Student: The target is a metal-sulfur cluster assembly factor from bacterial candidate phyla, and the binder is an antibody Fv.

Target: MEKKTKYNFGEKHLYYKILNRVLDPELGIGVADMGLIYDVKVDKKGFAHVVMTLTSMGCPLAPDIAADIDSIMRTTKGVKDVDIEVVWDPPWTPDKMKPEIKEMLFGC

Starting design: VH: EVKLQESGGGLVQPGGSLKLSCATSGFTFSDYPMYWVRQTPEKRLEWVAYIYDDSSIIYYPDTVKGRFTISRDNAKNTLYLQMSRLKSEDTAMYYCARRSESGYMDYWGQGTTVTVSS VL: DIVLTQSPSSLSASLGDTITITCHASQNVSNAFSWYQQKPGNIPKLLIYKASNLHTGVPSRFSGSGSGTGFTLTISSLQPEDIATYYCQQRLYAPHTFGGGTKLEIK

Here is the predicted structure of the unmutated complex.
């Protein structure tokens, strides 16, 4: 029996590097390094599902980030279409950032 | 010809359970993600469950999360919705629908009615 | 959840008219937006996807426009078969919510 974790995305994930080319427009940091991407799955038909969050609810730049994710995922081998889900649980915190990036920005 | 046919609806008391089925034919079922969508008596459409072709990804809105379970049997070309702890607001026509390659619901079944009433 | 507010909730028009139905999203949904038609006694049917693309087999008198929070479905040269309820849907934010519907009647 396989247990599905709610979210499973990290630096070793197949799509981490390519998604990290999409930048948070305020900070200029890759969305993967920011910890904004919670999960990415691609099924055998090429339907991609991206679960992401934002640094705050109501962020006006979410559509731009989502459009960039859609575009870059479609350049990926085996991806035909992209479904992007923005979720608020769990809420984003600075601790979700790649540690080196968090240290660079906040000194901790 | 793509065909989807729901079944298993009926009258049930609040707190009860019901299992819906969606029999499919005319396409390779195991290649398509699927939805359950309901239409309330007020004609409002609501998405209630989503499942990938291999069942690896399953999503529910908060209104049904923990109460509804979507599943599929690709060998039988059949989609299921197990509904538990039913409430009066779950009264609706329940449709299964196929996800197209562009992400929209391109084929819908004829629906099965669930009525939750004392 | 993203709230989609359709306007009007119902309308009555004459054959040959041009009508518009609007849908306002409570948050920016880019072009991740679609329109469905449900004729009386029938199941919903896709008309427009990605805000402005006509689905296969949809007559060119149907058009969609908009981006962000405001979207419009336009039907020109109304025909008797256009009697239906029209629904908008966004698919950027899960759950992929629908609008409340617009019931169109032909005088």
């Amino acid at each position: 029996m396989e247990k599905k974790t709610k979210y499973n995305f990290g630096e070793k994930h197949l799509y981490y590097k390519i998604l990290n080319r999409v930048l948070d427009p305020e900070l200029g940091i890759g969305v993967a390094d920011m910890g904004l991407i919670y999960d990415v799955k691609v099924d055998k038909k090429g339907f991609a599902h991206v679960v992401m969050t934002l640094t705050s609810m109501g962020c006006p730049l979410a559509p731009d980030i989502a459009a960039d994710i859609d575009s870059i995922m479609r350049t990926t081998k085996g991806v035909k279409d992209v479904d992007i889900e923005v979720v608020w649980d769990p809420p984003w915190t600075p601790d979700k950032m790649k540690p080196e990036i968090k240290e660079m920005l906040f000194g901790c | 010809e793509v065909k989807l046919q729901e079944s298993g609806g009926g009258l049930v008391q609040p707190g009860g359970s019901l299992k819906l089925s969606c029999a499919t034919s005319g396409f390779t079922f195991s290649d398509y993600p699927m939805y359950w969508v309901r239409q309330t008596p007020e004609k409002r459409l609501e998405w209630v469950a989503y499942i990938y072709d291999d069942s690896s990804i399953i999503y529910y809105p908060d209104t049904v999360k923990g109460r509804f379970t979507i599943s599929r049997d690709n060998a039988k070309n059949t989609l299921y919705l197990q509904m538990s702890r039913l409430k009066s607001e779950d009264t609706a026509m329940y449709y299964c629908a196929r996800r197209s390659e562009s992400g929209y619901m391109d084929y819908w079944g004829q629906g099965t009615t669930v009525t939750v009433s004392s | 959840d993203i709230v989609l507010t359709q306007s009007p909730s119902s309308l009555s028009a004459s054959l040959g008219d041009t009508i518009t139905i609007t849908c306002h999203a409570s948050q920016n949904v880019s072009n991740a937006f679609s329109w469905y038609q449900q004729k009386p006694g029938n199941i919903p049917k896709l008309l427009i996807y990605k805000a402005s693309n006509l689905h296969t087999g949809v007559p060119s008198r149907f058009s969609g426009s908009g981006s962000g929070t405001g979207f419009t479905l336009t039907i020109s040269s109304l025909q008797p078969e256009d009697i239906a309820t029209y629904y908008c849907q966004q698919r950027l934010y899960a759950p992929h919510t629908f609008g409340g519907g617009t019931k169109l009647e032909i005088k």

How does this design sit on the target?

Tutor: Every structure and effect here rests on a computed prediction of the interface, not a measurement. Numbering runs sequentially along each chain, and binder residues are marked heavy or light.

Heavy R99 and light R91 both form salt bridges with target D83, while heavy D31 and E101 pair with target K44 and K45. Heavy Y52 lies against target K41 and H49. Light N28 and L92 rest on target P63, in a helix, and light Y93 meets target A62 and V86.

Student: The first step is heavy G103Y, at a CDR-H3 glycine with no consistent target contact. What happens?

Tutor: It is predicted to be damaging, so the start remains the working design. The variant cannot be placed reliably, leaving no contacts to explain the result.

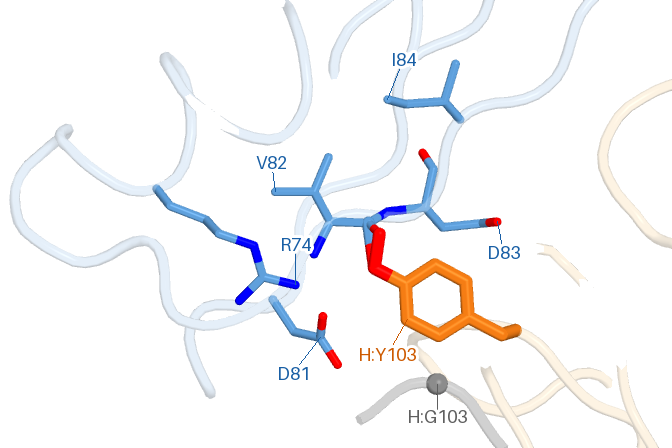
Heavy G103Y is shown with the old residue in gray, the new in orange, and target R74, D81, V82, D83 and I84 in blue. Dashes in these pictures mark polar contacts in a single prediction; the text goes by what most predictions agree on, which may be fewer bonds.

Student: What about heavy P33G? That CDR-H1 proline has no regular partner on the target.

Tutor: The substitution is predicted to be advantageous and enters the working design. Glycine finds no partner either, and light L92 loses its contact with target P63, so the contacts do not explain the gain.

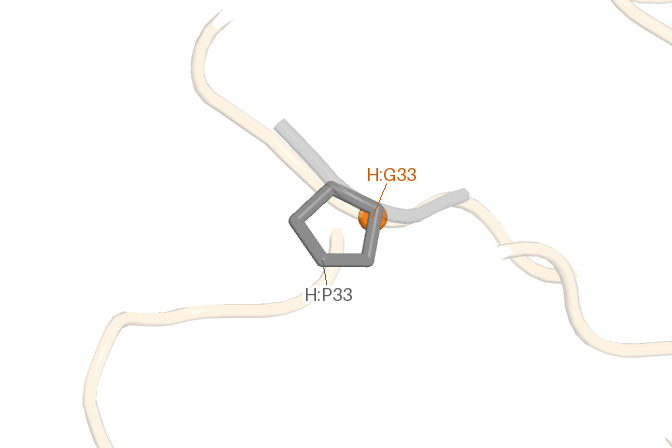
Heavy P33G is shown with the old binder laid onto the new pose and no target residue near enough to draw.

Student: Next is heavy D54W + heavy G103V. The aspartate pairs with target K41, and the glycine now grazes target D83.

Tutor: Together they are predicted to be severely damaging and are dropped. No dependable pose emerges. A lost salt bridge or crowding at heavy 103 could be responsible, but this step cannot separate them.

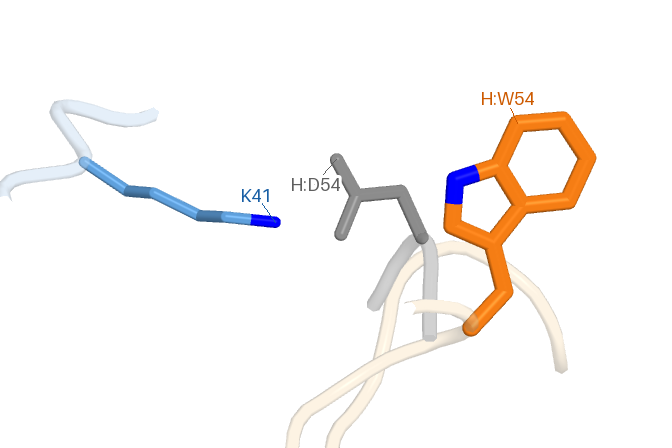
Heavy D54W is shown beside target K41.

Student: Light S30, in CDR-L1, only brushes target P63. How does light S30W fare?

Tutor: It is predicted to be strongly advantageous and is carried forward. The tryptophan spreads over target P63, A66, A67 and D70 on the helix and reaches I84 on a strand. Its broad ring probably buries a largely nonpolar patch that serine cannot cover. Light L92 also regains target P63, and light H96 gains a hydrogen bond to target E85, although heavy D54 loses its salt bridge.

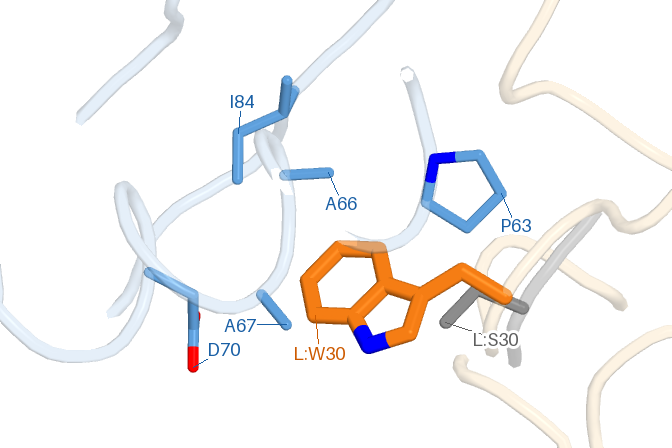
Light S30W is shown with target P63, A66, A67, D70 and I84.

Student: And light A32Y, in the same loop, where alanine makes no lasting contact?

Tutor: The predicted effect is damaging, so alanine stays. Tyrosine lies against target I84 and hydrogen-bonds to its backbone, but light W30 loses target P63 and I84. The two rings seem to compete for space, and new heavy-chain contacts with target K44 and K45 do not compensate.

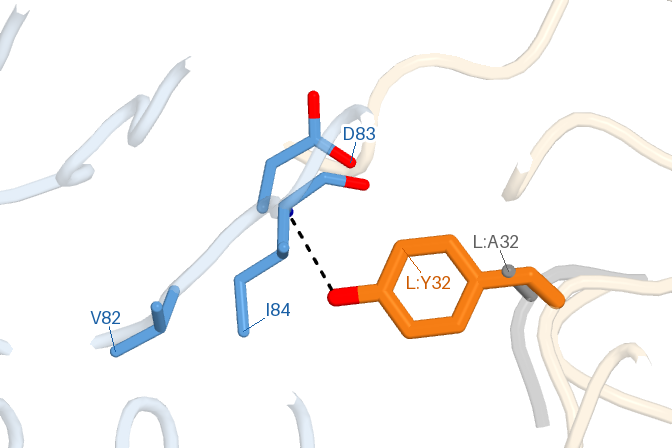
Light A32Y is shown with target V82, D83 and I84.

Student: What of heavy R99Q + heavy G103T? The arginine rests on target H49, hydrogen-bonds to it and pairs with target D83, which the glycine just reaches.

Tutor: This pair is predicted to be highly damaging and is not kept. Glutamine hardly meets target H49, while threonine contacts both target residues and hydrogen-bonds to D83. A neutral hydrogen bond may be a poor replacement for the salt bridge, though neither substitution is seen alone.

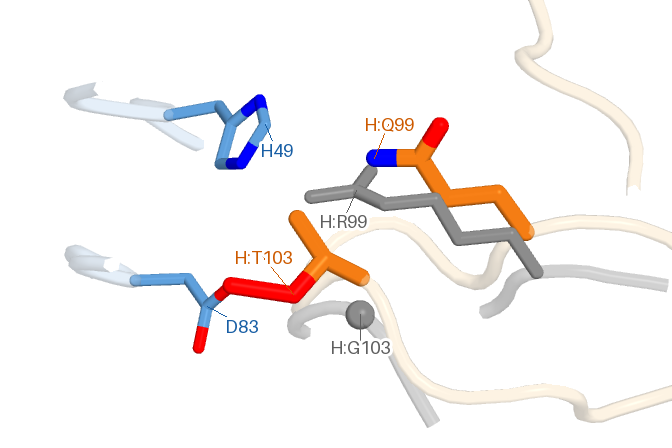
Heavy R99Q + heavy G103T is shown with target H49 and D83.

Student: Light L92 sits against target P63 and V86, and its backbone hydrogen-bonds to that of V86. What does light L92V do?

Tutor: Though chemically modest, it is predicted to be very damaging, and leucine is retained. The pose becomes uncertain, so any reason is tentative: the shorter, beta-branched valine may fail to span both target residues.

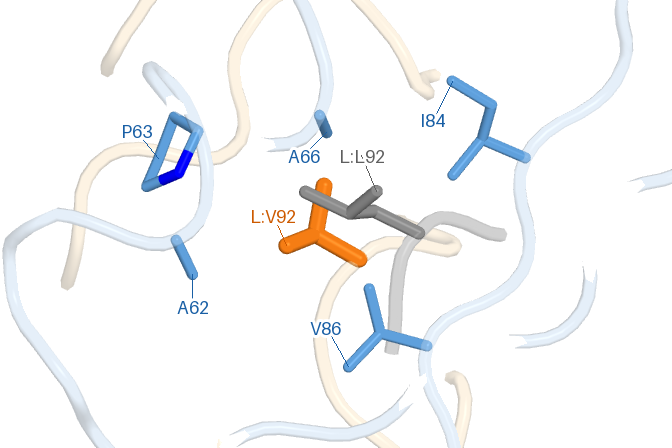
Light L92V is shown with target A62, P63, A66, I84 and V86.

Student: Heavy S102D changes a serine that hydrogen-bonds to target D81. With what result?

Tutor: A sharply damaging effect is predicted, and the working design stands. The new carboxylate sits close to that of target D81, so repulsion probably replaces the hydrogen bond. Heavy D54 regains target K41, but that is not enough.

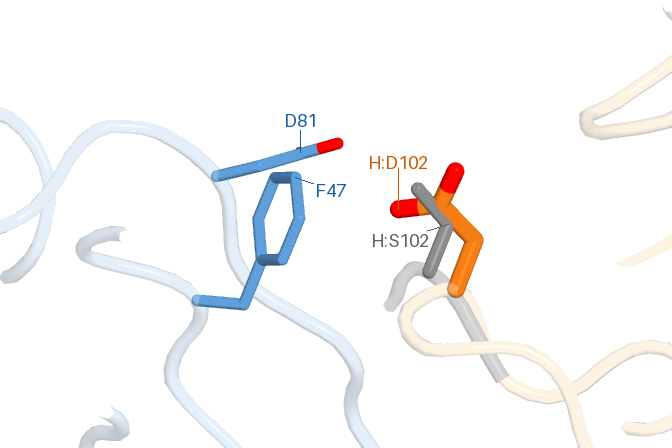
Heavy S102D is shown with target F47 and D81.

Student: Now heavy D31Y + light H96G. The aspartate currently has no stable contact, and the histidine hydrogen-bonds to target E85.

Tutor: The combination is predicted to be damaging and is set aside. Neither new residue engages the target. Light A94 settles against target E85 but loses a backbone hydrogen bond to target W88. Removing the histidine is a plausible cause, but the tyrosine may contribute.

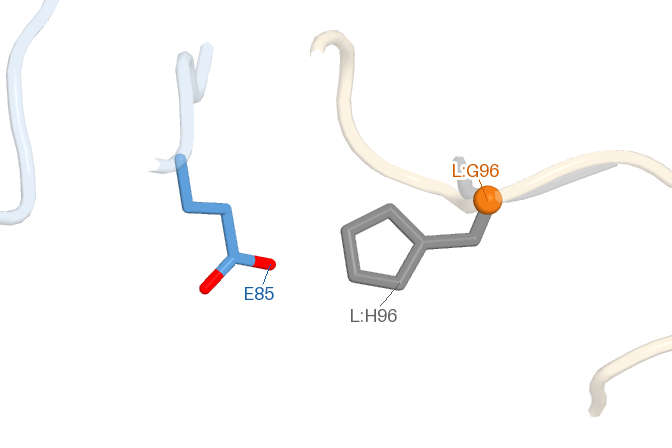
Light H96G is shown beside target E85.

Student: How about heavy S56N, where serine shares a backbone hydrogen bond with target K6?

Tutor: It is predicted to be tolerated, with no clear change, and serine stays. Asparagine makes the same bond, and heavy D54 pairs with target K41. The side chain probably matters little because the main chain makes the contact.

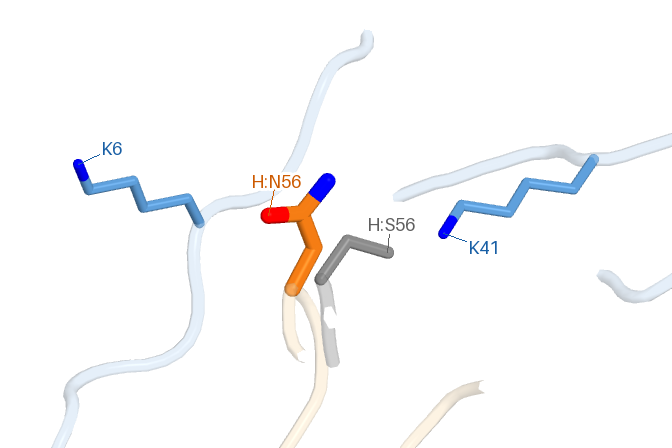
Heavy S56N is shown with target K6 and K41.

Student: Then comes light R91K + light A94S. The arginine pairs with target D83, while the alanine touches target V87 and makes backbone hydrogen bonds to V86 and W88.

Tutor: This step is predicted to be advantageous, and both substitutions join the working design. Lysine keeps the salt bridge and serine keeps all of alanine's contacts, so the contacts reveal neither why it helps nor which substitution matters.

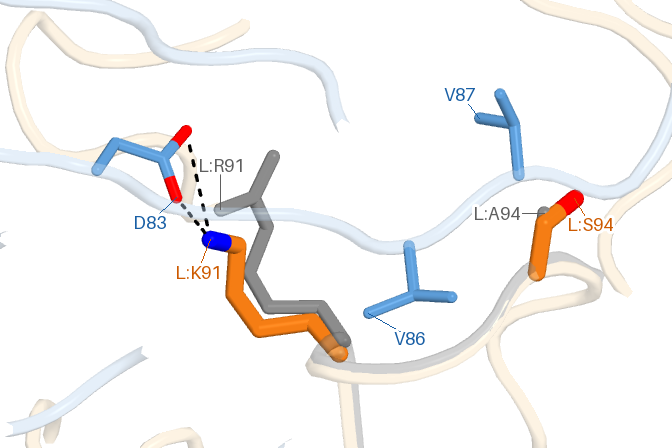
Light R91K + light A94S is shown with target D83, V86 and V87.

Student: Heavy Y59 hydrogen-bonds to target Y7 and leans on target V87. What follows from heavy Y59I?

Tutor: The prediction is that it is tolerated, with little difference, so tyrosine remains. Isoleucine only skims target T5, Y7, E85 and V87, which suggests that the tyrosine's contacts are dispensable.

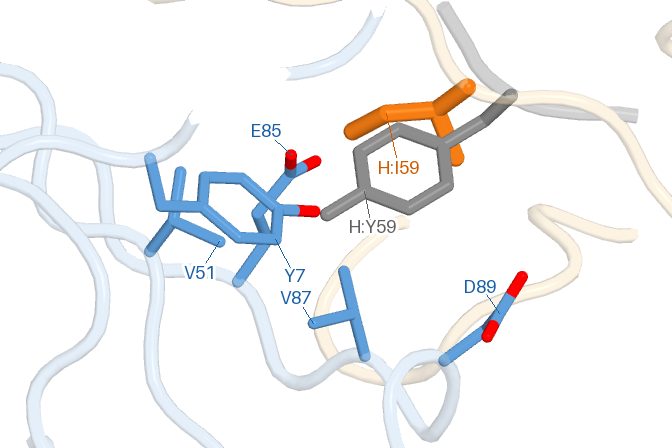
Heavy Y59I is shown with target Y7, V51, E85, V87 and D89.

Student: And heavy I58P, where isoleucine has a backbone hydrogen bond to target T5?

Tutor: That is predicted to be damaging and is discarded. Proline loses the contact, and the bond between heavy S56 and target K6 goes too. With no amide hydrogen and a constrained backbone, proline likely disrupts the way this stretch lines up with the target's N-terminal segment.

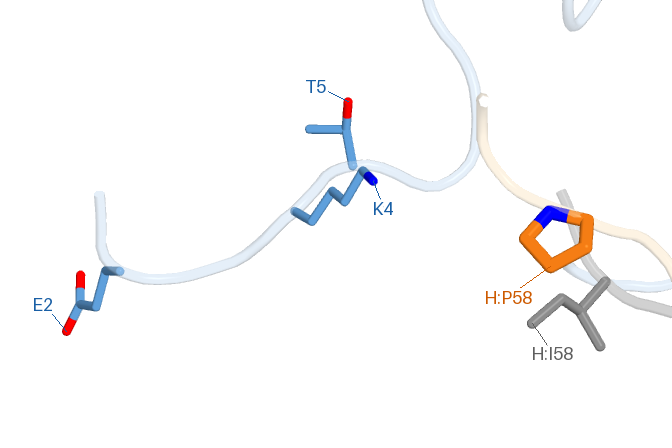
Heavy I58P is shown with target E2, K4 and T5.

Student: Heavy Y52 lies against target K41 and H49 and hydrogen-bonds to the latter. What about heavy Y52F?

Tutor: It is predicted to be damaging, leaving the working design as it is. Phenylalanine preserves the packing but lacks the hydrogen bond, suggesting that a polar link to target H49 matters.

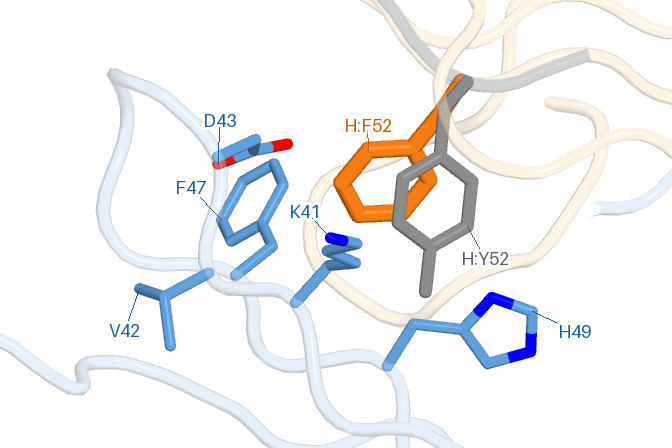
Heavy Y52F is shown with target K41, V42, D43, F47 and H49, with the old binder laid onto the new pose.

Student: Heavy Y52R + heavy S102L replaces that same tyrosine and the serine bonded to target D81. How does it turn out?

Tutor: The pair is predicted to be advantageous and is adopted. Arginine keeps a hydrogen bond to target H49 and adds a salt bridge with target D39, despite lying against the like-charged target K41. Leucine nestles against target F47, D81 and V82. Elsewhere, heavy D31 pairs with target K44, and light K50 loses a hydrogen bond to the backbone of target V82. From this step alone, either substitution could explain the gain.

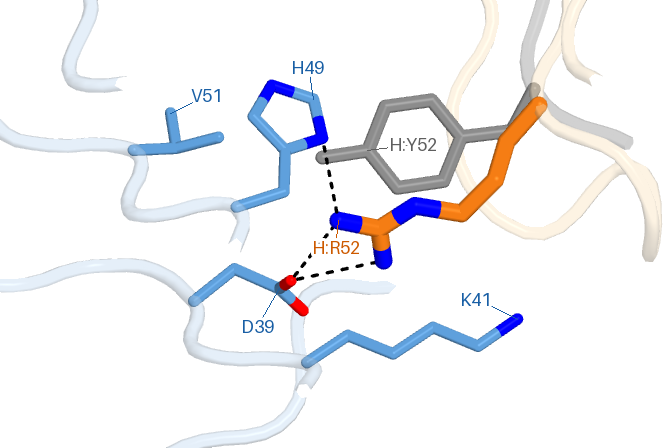
Heavy Y52R is shown with target D39, K41, H49 and V51.

Student: What does heavy L102S do, putting serine back where leucine meets target F47, D81 and V82?

Tutor: The reversal is predicted to be tolerated, essentially neutral, and leucine stays. Serine recovers its bond to target D81, as does light K50 with target V82. Polar bonding and packing appear interchangeable here, which points to heavy Y52R as the main source of the previous gain.

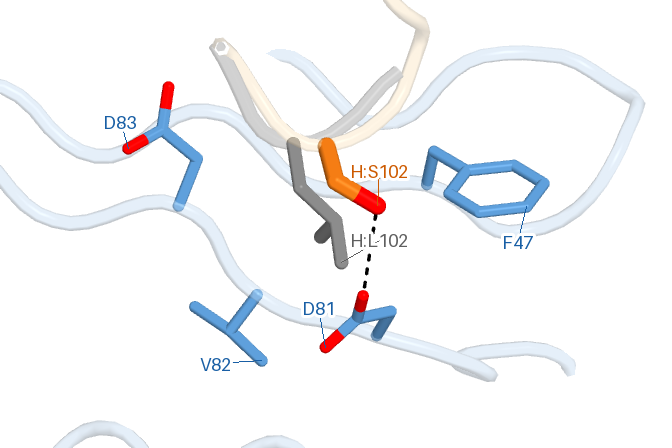
Heavy L102S is shown with target F47, D81, V82 and D83.

Student: Which design is best overall?

Tutor: The one carrying heavy P33G + Y52R + S102L and light S30W + R91K + A94S, a set predicted to be strongly advantageous relative to the start, with a confidently modelled interface.

Final design: VH: EVKLQESGGGLVQPGGSLKLSCATSGFTFSDYGMYWVRQTPEKRLEWVAYIRDDSSIIYYPDTVKGRFTISRDNAKNTLYLQMSRLKSEDTAMYYCARRSELGYMDYWGQGTTVTVSS VL: DIVLTQSPSSLSASLGDTITITCHASQNVWNAFSWYQQKPGNIPKLLIYKASNLHTGVPSRFSGSGSGTGFTLTISSLQPEDIATYYCQQKLYSPHTFGGGTKLEIK

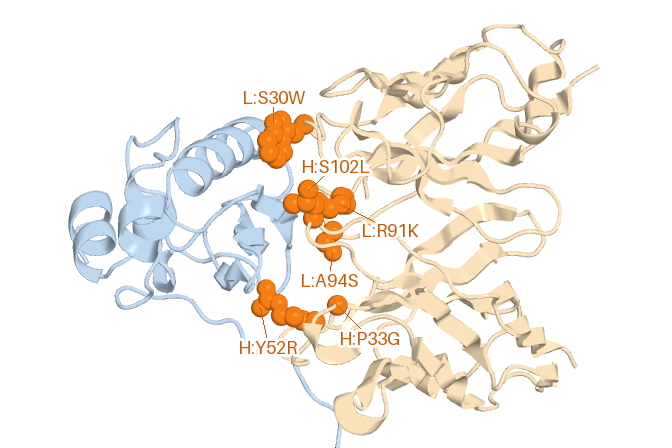
The whole final complex is shown with the target in pale blue, the binder in pale orange and side chains that differ from the start as orange spheres.

Student: So what does this target want from a binder?

Tutor: The predictions favor nonpolar cover around target P63, with tryptophan at light 30 and leucine at light 92. They favor positive charges at heavy 99 and light 91 facing target D83, and a side chain at heavy 52 that hydrogen-bonds to target H49, preferably arginine, which also reaches target D39. Backbone bonds from CDR-H2 and CDR-L3 look worth preserving, as perhaps does light H96. Glycine is preferred at heavy 33 and 103, for less clear reasons, while heavy 56, 59 and 102 allow some variety.

They argue against a negative charge beside target D81, proline at heavy 58, valine at light 92, and a bulky ring at light 32 that competes with the tryptophan.